The target was a YdhG-like domain-containing protein.

Target sequence: MENSIINPLQHYYEKQETATRECLLALKSIVLSVDENIVYKRKYQIPFFCYNELNLGFLWVHRKKIIVGFVEDKRFSSFNVERKKHSITTLEVNPLDDIPVDEIKQAFRQLITKYKH

Starting nanobody, numbered sequentially along the chain: EVQLVESGGGLVKPGGSLRLSCAASGFTVSDNPMFWFRQAPGKEREFVSAIMFFGGINYADSVKGRFTISRDNAKNSLYLQMNSLRAEDTAVYYCVTEIDEGGDLYQYWGQGTLVTVSS

Every structure and every effect on binding described here was predicted by a computer model, not measured.

## Trial 1: F54W

F54W, in the binder's CDR2, performed about as well as the starting design in silico and was not kept. The phenylalanine lay against the target's I46, F58 and W60. Tryptophan covered the same hydrophobic patch and also reached I88, with no clear benefit.

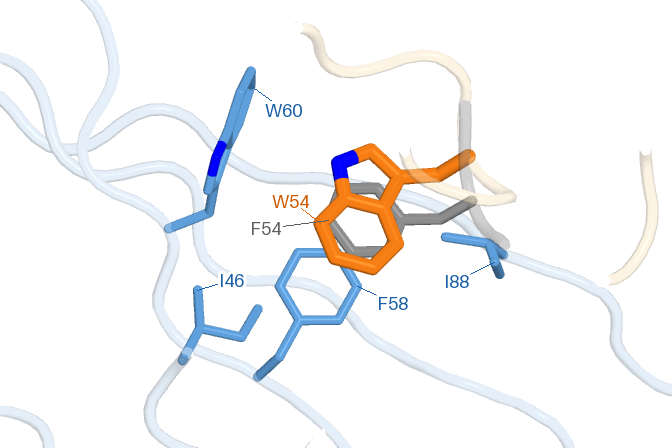
F54W beside target I46, F58, W60 and I88, with the old side chain gray, the new one orange and target residues blue. Each close-up shows one of several predicted models, with close polar atoms joined by dashes; only those that persist from model to model count as bonds in the text.

## Trial 2: F53Y and D100N

F53Y with D100N greatly underperformed the parent, the best design so far, in silico. Binder F53 had nestled among the target's Y44, F48, H86 and I88, while D100 had formed a salt bridge with target K43. The variant could not be placed reliably. The added hydroxyl, the lost charge or both may have been responsible.

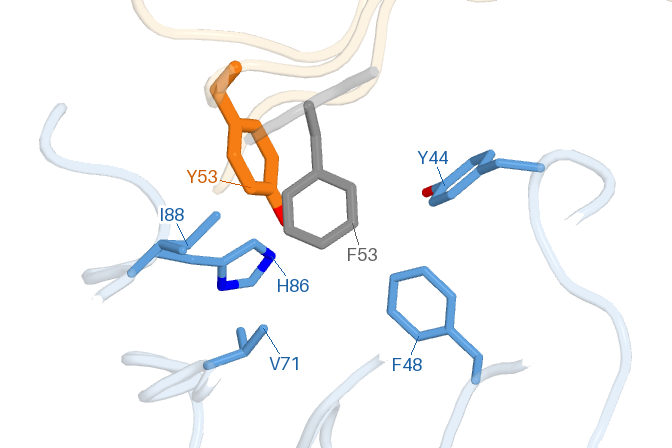
F53Y with target Y44, F48, H86 and I88.

## Trial 3: M52F and N58D

Together, M52F and N58D outperformed the parent in silico, and both CDR2 mutations were carried forward. Methionine had touched the target's Y44 and I46, whereas phenylalanine met I46 and W60. Aspartate preserved the asparagine's packing and hydrogen bond with target W60. An extra aromatic contact or a charged hydrogen-bond acceptor could each suit that tryptophan, but their effects were not separated.

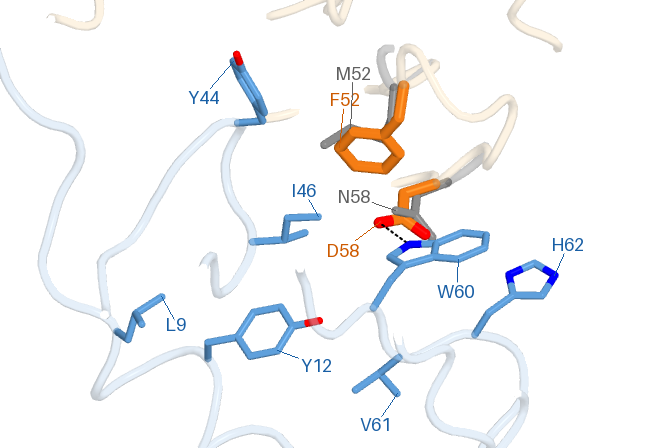
M52F and N58D near target Y44, I46, W60 and H62.

## Trial 4: N32Y and I99W

The variant carrying N32Y in CDR1 and I99W in CDR3 underperformed in silico and was dropped. Neither position made lasting contact with the target before or after mutation, so the contacts did not explain the loss.

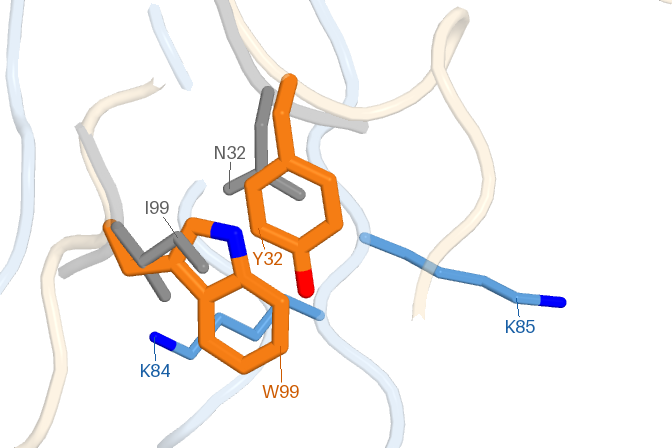
N32Y and I99W with target K84 and K85.

## Trial 5: G56D and Y108F

With G56D and Y108F, the design underperformed in silico by a wide margin. In the parent, G56 only grazed target W60, and Y108 had no stable partner on the target. The variant had no trustworthy binding geometry. CDR2 may have had little room for a side chain at 56, although Y108F could not be excluded as the cause.

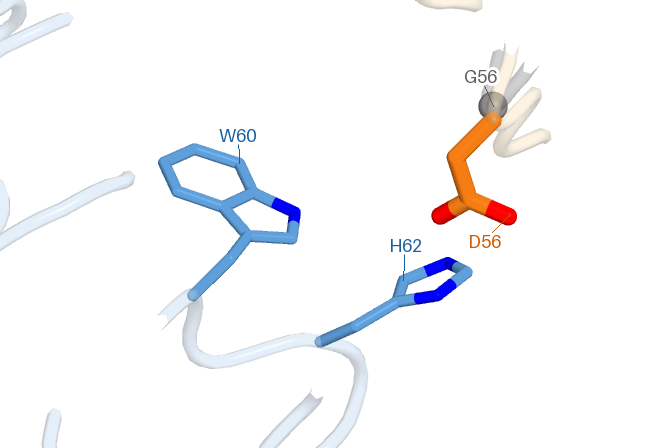
G56D beside target W60 and H62.

## Trial 6: D100L and D104M

Two CDR3 mutations, D100L and D104M, jointly underperformed the parent by a large amount in silico. Binder D100 had paired with target K43, whereas D104 had no persistent contact. No reliable complex emerged. Replacing two acids with hydrophobic side chains plausibly made the loop a poorer match for a positively charged part of the target.

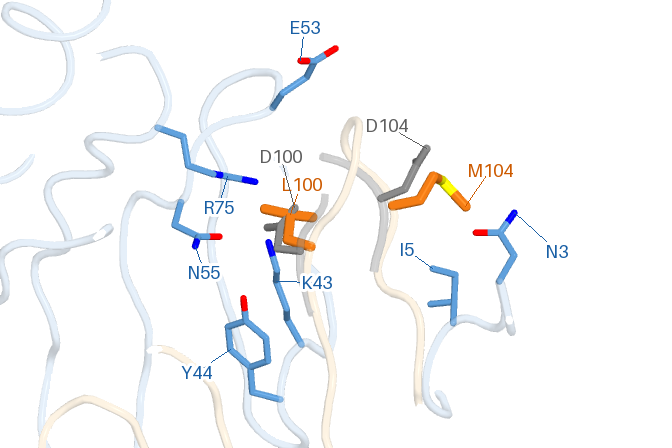
D100L and D104M laid onto the parent's pose, with target K43, Y44, E53, N55 and R75.

## Trial 7: D58G

On its own, D58G underperformed in silico, so the aspartate stayed. It had rested against target W60 and hydrogen-bonded to it, while glycine kept neither interaction. This suggested that the side chain contributed to predicted binding, though glycine may also have loosened the backbone.

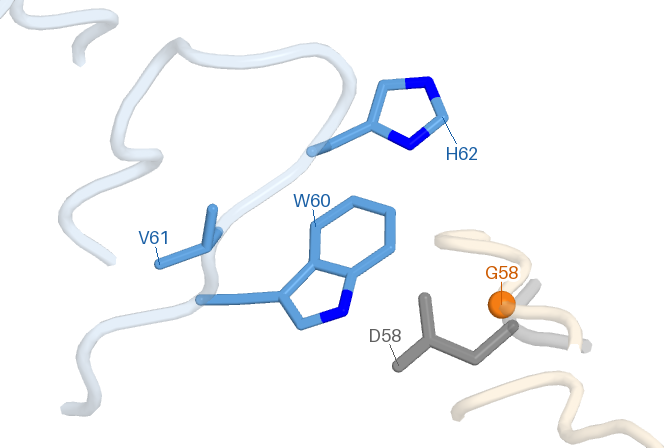
D58G with target W60, V61 and H62.

## Trial 8: N32W and I57L

N32W and I57L left performance in silico about level with the parent, and neither was adopted. The new tryptophan reached target Y44, which the asparagine had not engaged. Binder residue 57 merely brushed the target's W60 and H62 as either isoleucine or leucine. Again, an added contact came without an evident gain.

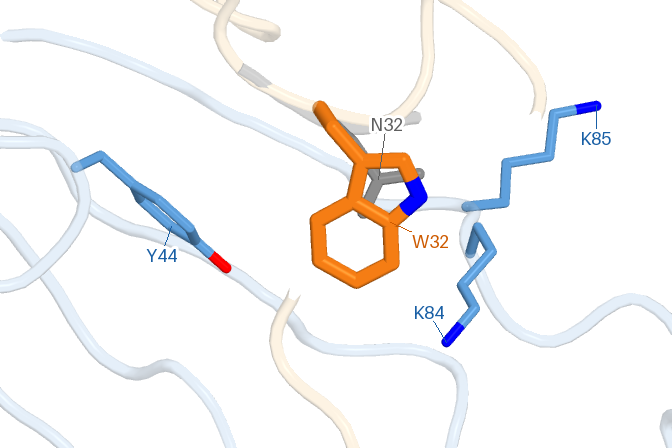
N32W with target Y44, K84 and K85.

## Trial 9: F52I

The single mutation F52I underperformed severely in silico. The binder's phenylalanine had sat against target I46 and W60, and with isoleucine the nanobody found no dependable placement. Hydrophobicity alone was apparently insufficient. Both methionine and phenylalanine had been accommodated here, so the shorter, beta-branched isoleucine may have lacked the necessary reach or shape.

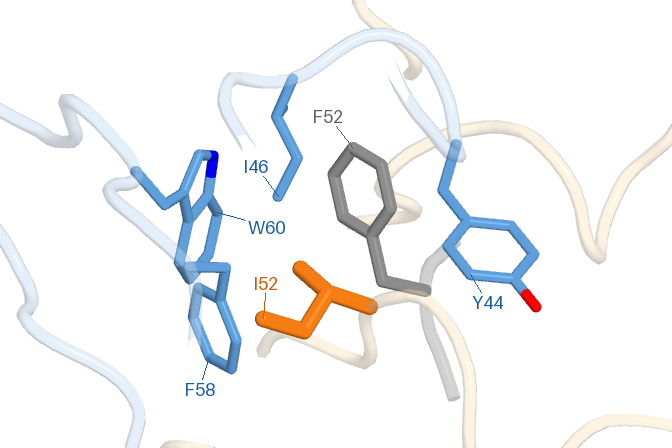
F52I among target Y44, I46, F58 and W60.

## Trial 10: F54W and L105D

Combining F54W with L105D outperformed the parent in silico, and this variant became the new parent. Binder W54 touched the same target residues as the phenylalanine it replaced: I46, F58, W60 and I88. In CDR3, leucine had simply leaned on target K43, while aspartate kept that contact and formed salt bridges with both K41 and K43.

The binder also shifted, so that its F53 left target F48 and its E98 lost a hydrogen bond to target Q45. Since F54W alone had been neutral, the new charge pairing was the likelier source of the gain, although that earlier comparison used a different parent.

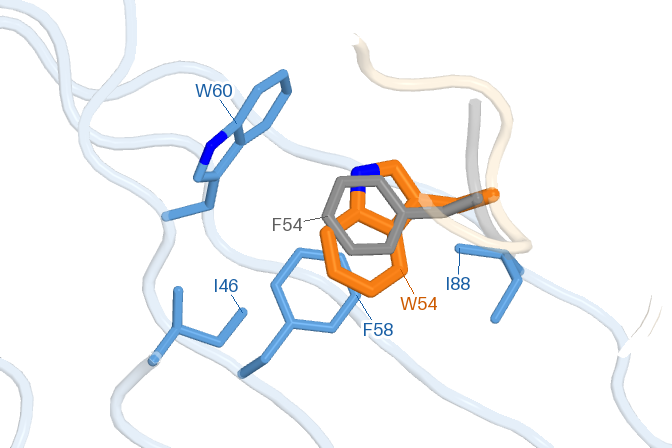
F54W against target I46, F58, W60 and I88.

## Trial 11: P33R and I57V

In silico, P33R with I57V heavily underperformed the new parent. Binder P33 had rested on target Y44, while I57 had scarcely met target W60 and H62. The variant's placement was too uncertain to interpret. A long, charged arginine may have fitted poorly in the space of a compact proline, but it was not tested alone.

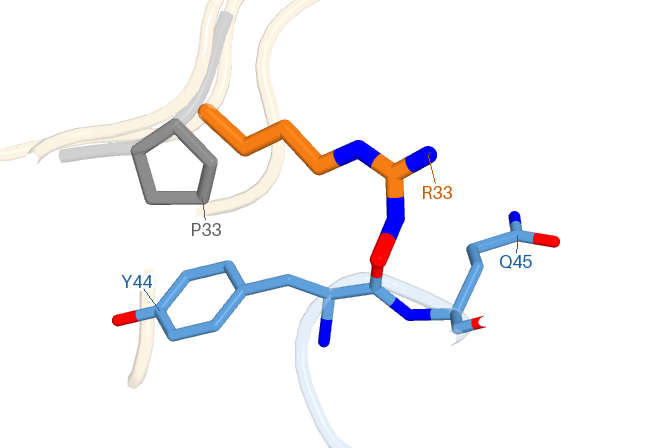
P33R beside target Y44 and Q45.

## Trial 12: G56L and Q107E

The pair G56L and Q107E underperformed in silico and was set aside. Leucine made fuller contact with target W60 than glycine had, but binder W54 lost W60 and picked up target Y44. Glutamate at 107 gave up the glutamine's faint contact with target Q45. One possible reading was that leucine displaced W54 from a more useful position.

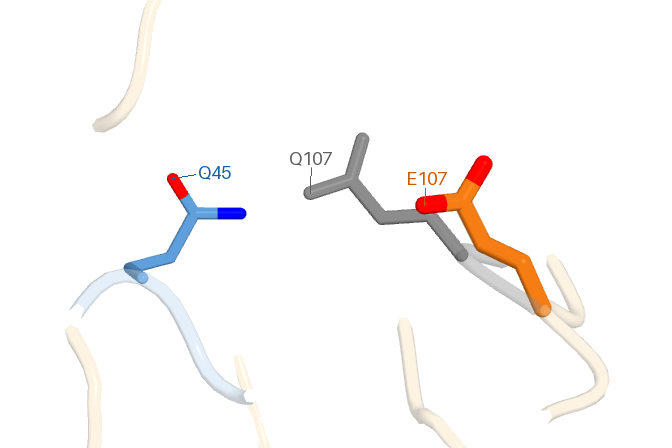
Q107E with target Q45.

## Trial 13: F53L and G103Q

F53L and G103Q roughly matched the parent in silico and were not retained. Leucine still touched target Y44 and I88 but lost H86, while glutamine settled against target E53, which glycine had only skimmed. Binder D100 gained a hydrogen bond to target N55 but stopped packing against K43, and binder D105 lost its salt bridge to target K41. These gains and losses may have cancelled.

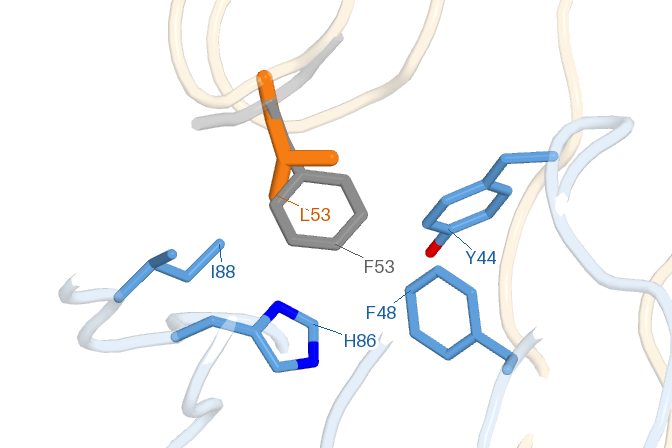
F53L among target Y44, F48, H86 and I88.

## Trial 14: D58V and D105Q

When D58V was combined with D105Q, the design greatly underperformed in silico. Binder D58 had contacted target W60, and D105 had bridged target K41 and K43. No convincing arrangement was predicted for the variant. Neutral glutamine cannot form those salt bridges, and valine's side chain cannot hydrogen-bond, so either mutation could have contributed.

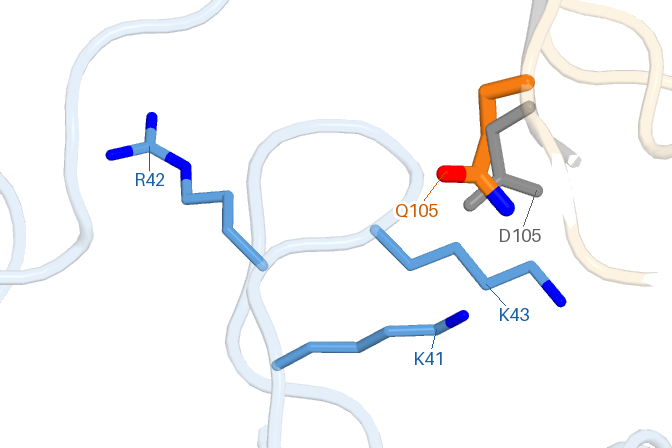
D105Q with target K41, R42 and K43.

## Trial 15: D105E

D105E made no appreciable difference in silico, and the parent kept its aspartate. Glutamate reproduced the salt bridges to target K41 and K43, along with the packing against K43. Negative charge seemed to matter more than length here, perhaps because flexible lysines can adjust to either acid.

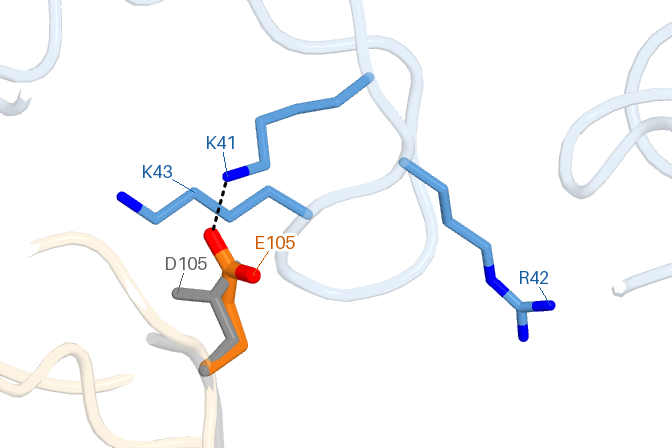
D105E with target K41, R42 and K43.

## Trial 16: D31P

The CDR1 mutation D31P performed on a par with the parent in silico and was left behind. Aspartate had made only glancing contact with the target's R83, K84 and K85, and proline made none that lasted. Elsewhere, binder F37 met target Q45 and binder F53 regained target F48, without a net advantage.

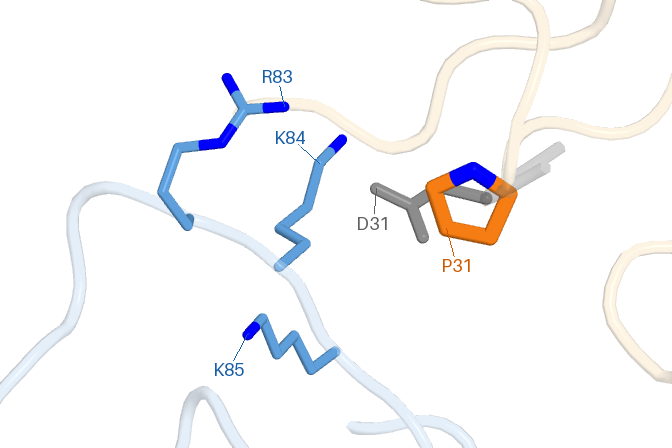
D31P with target R83, K84 and K85.

## Trial 17: F53W and D100E

F53W plus D100E underperformed in silico by a large margin. Tryptophan kept the phenylalanine's contacts with target Y44, H86 and I88 and added F48. Glutamate retained the aspartate's salt bridges to target K43 and R75 but no longer packed against K43, and binder D105 lost its own bridge to that lysine. The longer acid may have disturbed the charge network, or the larger ring may have crowded its site.

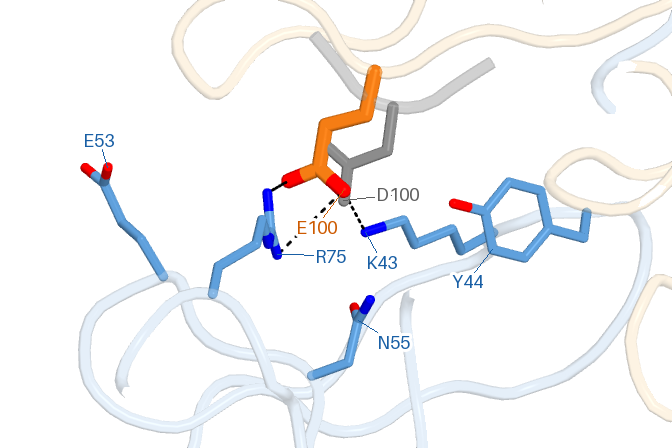
D100E with target K43, Y44, N55 and R75.

## Trial 18: P33T

P33T outperformed the parent in silico and was carried forward. Threonine lay against target Y44 just as proline had, and binder F53 regained target F48. That contact had also returned with D31P without benefit, so it was an incomplete explanation. A small residue free of proline's backbone constraint may have let CDR1 settle more favorably.

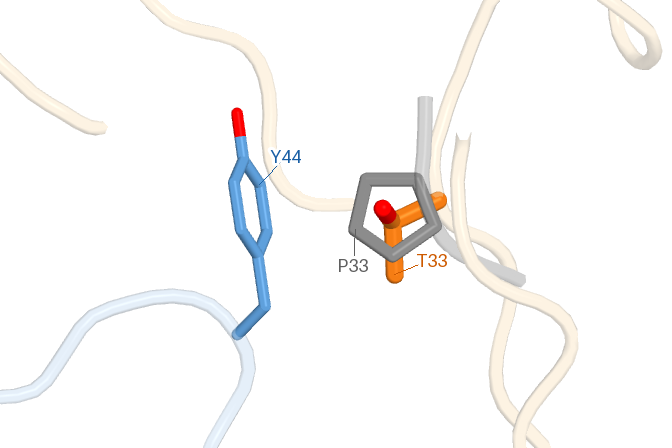
P33T beside target Y44.

## Trial 19: D58F

With D58F, the binder underperformed its parent drastically in silico. Aspartate had packed against target W60 and hydrogen-bonded to it, whereas phenylalanine only brushed the target's K15 and W60. As with glycine and valine, the result was consistent with a preference for a small polar side chain here.

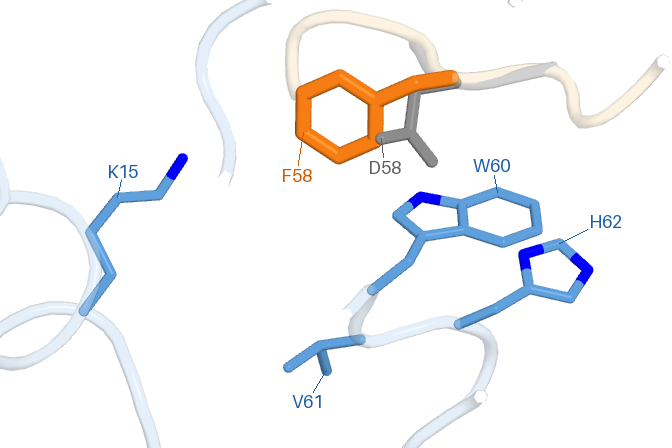
Binder mutation D58F with target K15, W60, V61 and H62.

## The resulting design and the target's preferences

The best design came from trial 18 and carried P33T, M52F, F54W, N58D and L105D. It far outperformed the starting nanobody in silico, and its interface was predicted with moderate confidence.

Final sequence: EVQLVESGGGLVKPGGSLRLSCAASGFTVSDNTMFWFRQAPGKEREFVSAIFFWGGIDYADSVKGRFTISRDNAKNSLYLQMNSLRAEDTAVYYCVTEIDEGGDDYQYWGQGTLVTVSS

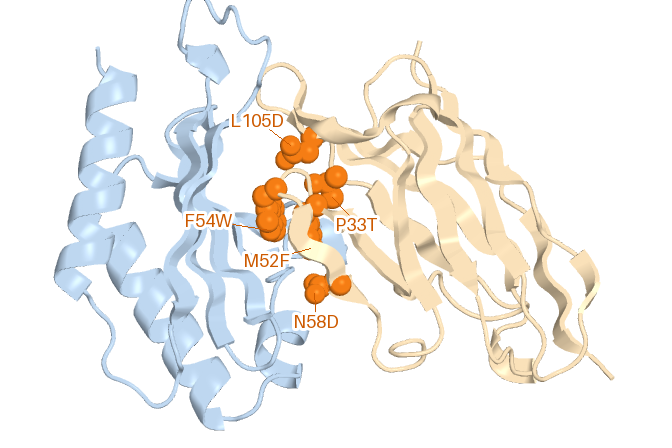
The final complex, with the target pale blue, the binder pale orange and side chains that differ from the start as orange spheres.

The predictions favored large hydrophobic side chains in CDR2. Binder F52 met target Y44 and W60, binder F53 met target Y44, F48, H86 and I88, and binder W54 covered target I46, F58, W60 and I88. Phenylalanine also served at 54, and leucine was tolerated at 53 alongside G103Q. Binder position 58 was best filled by a small hydrogen-bond acceptor for target W60. Around target Y44, the binder did best with a compact threonine at 33, accompanied by F35 and by E98, which hydrogen-bonded to that tyrosine's backbone. Those last two positions were never varied.

In CDR3, the predictions favored acids facing the target's basic residues: aspartate at 100 for K43 and R75, and either aspartate or glutamate at 105 for K41 and K43.

They argued against isoleucine at binder position 52 and against glycine or phenylalanine at 58. Less certainly, because the mutations came in pairs, they disfavored arginine at 33, replacing G56 or D100, and neutralizing 105. Adding bulk at the margins of the interface brought no predicted gain in binding.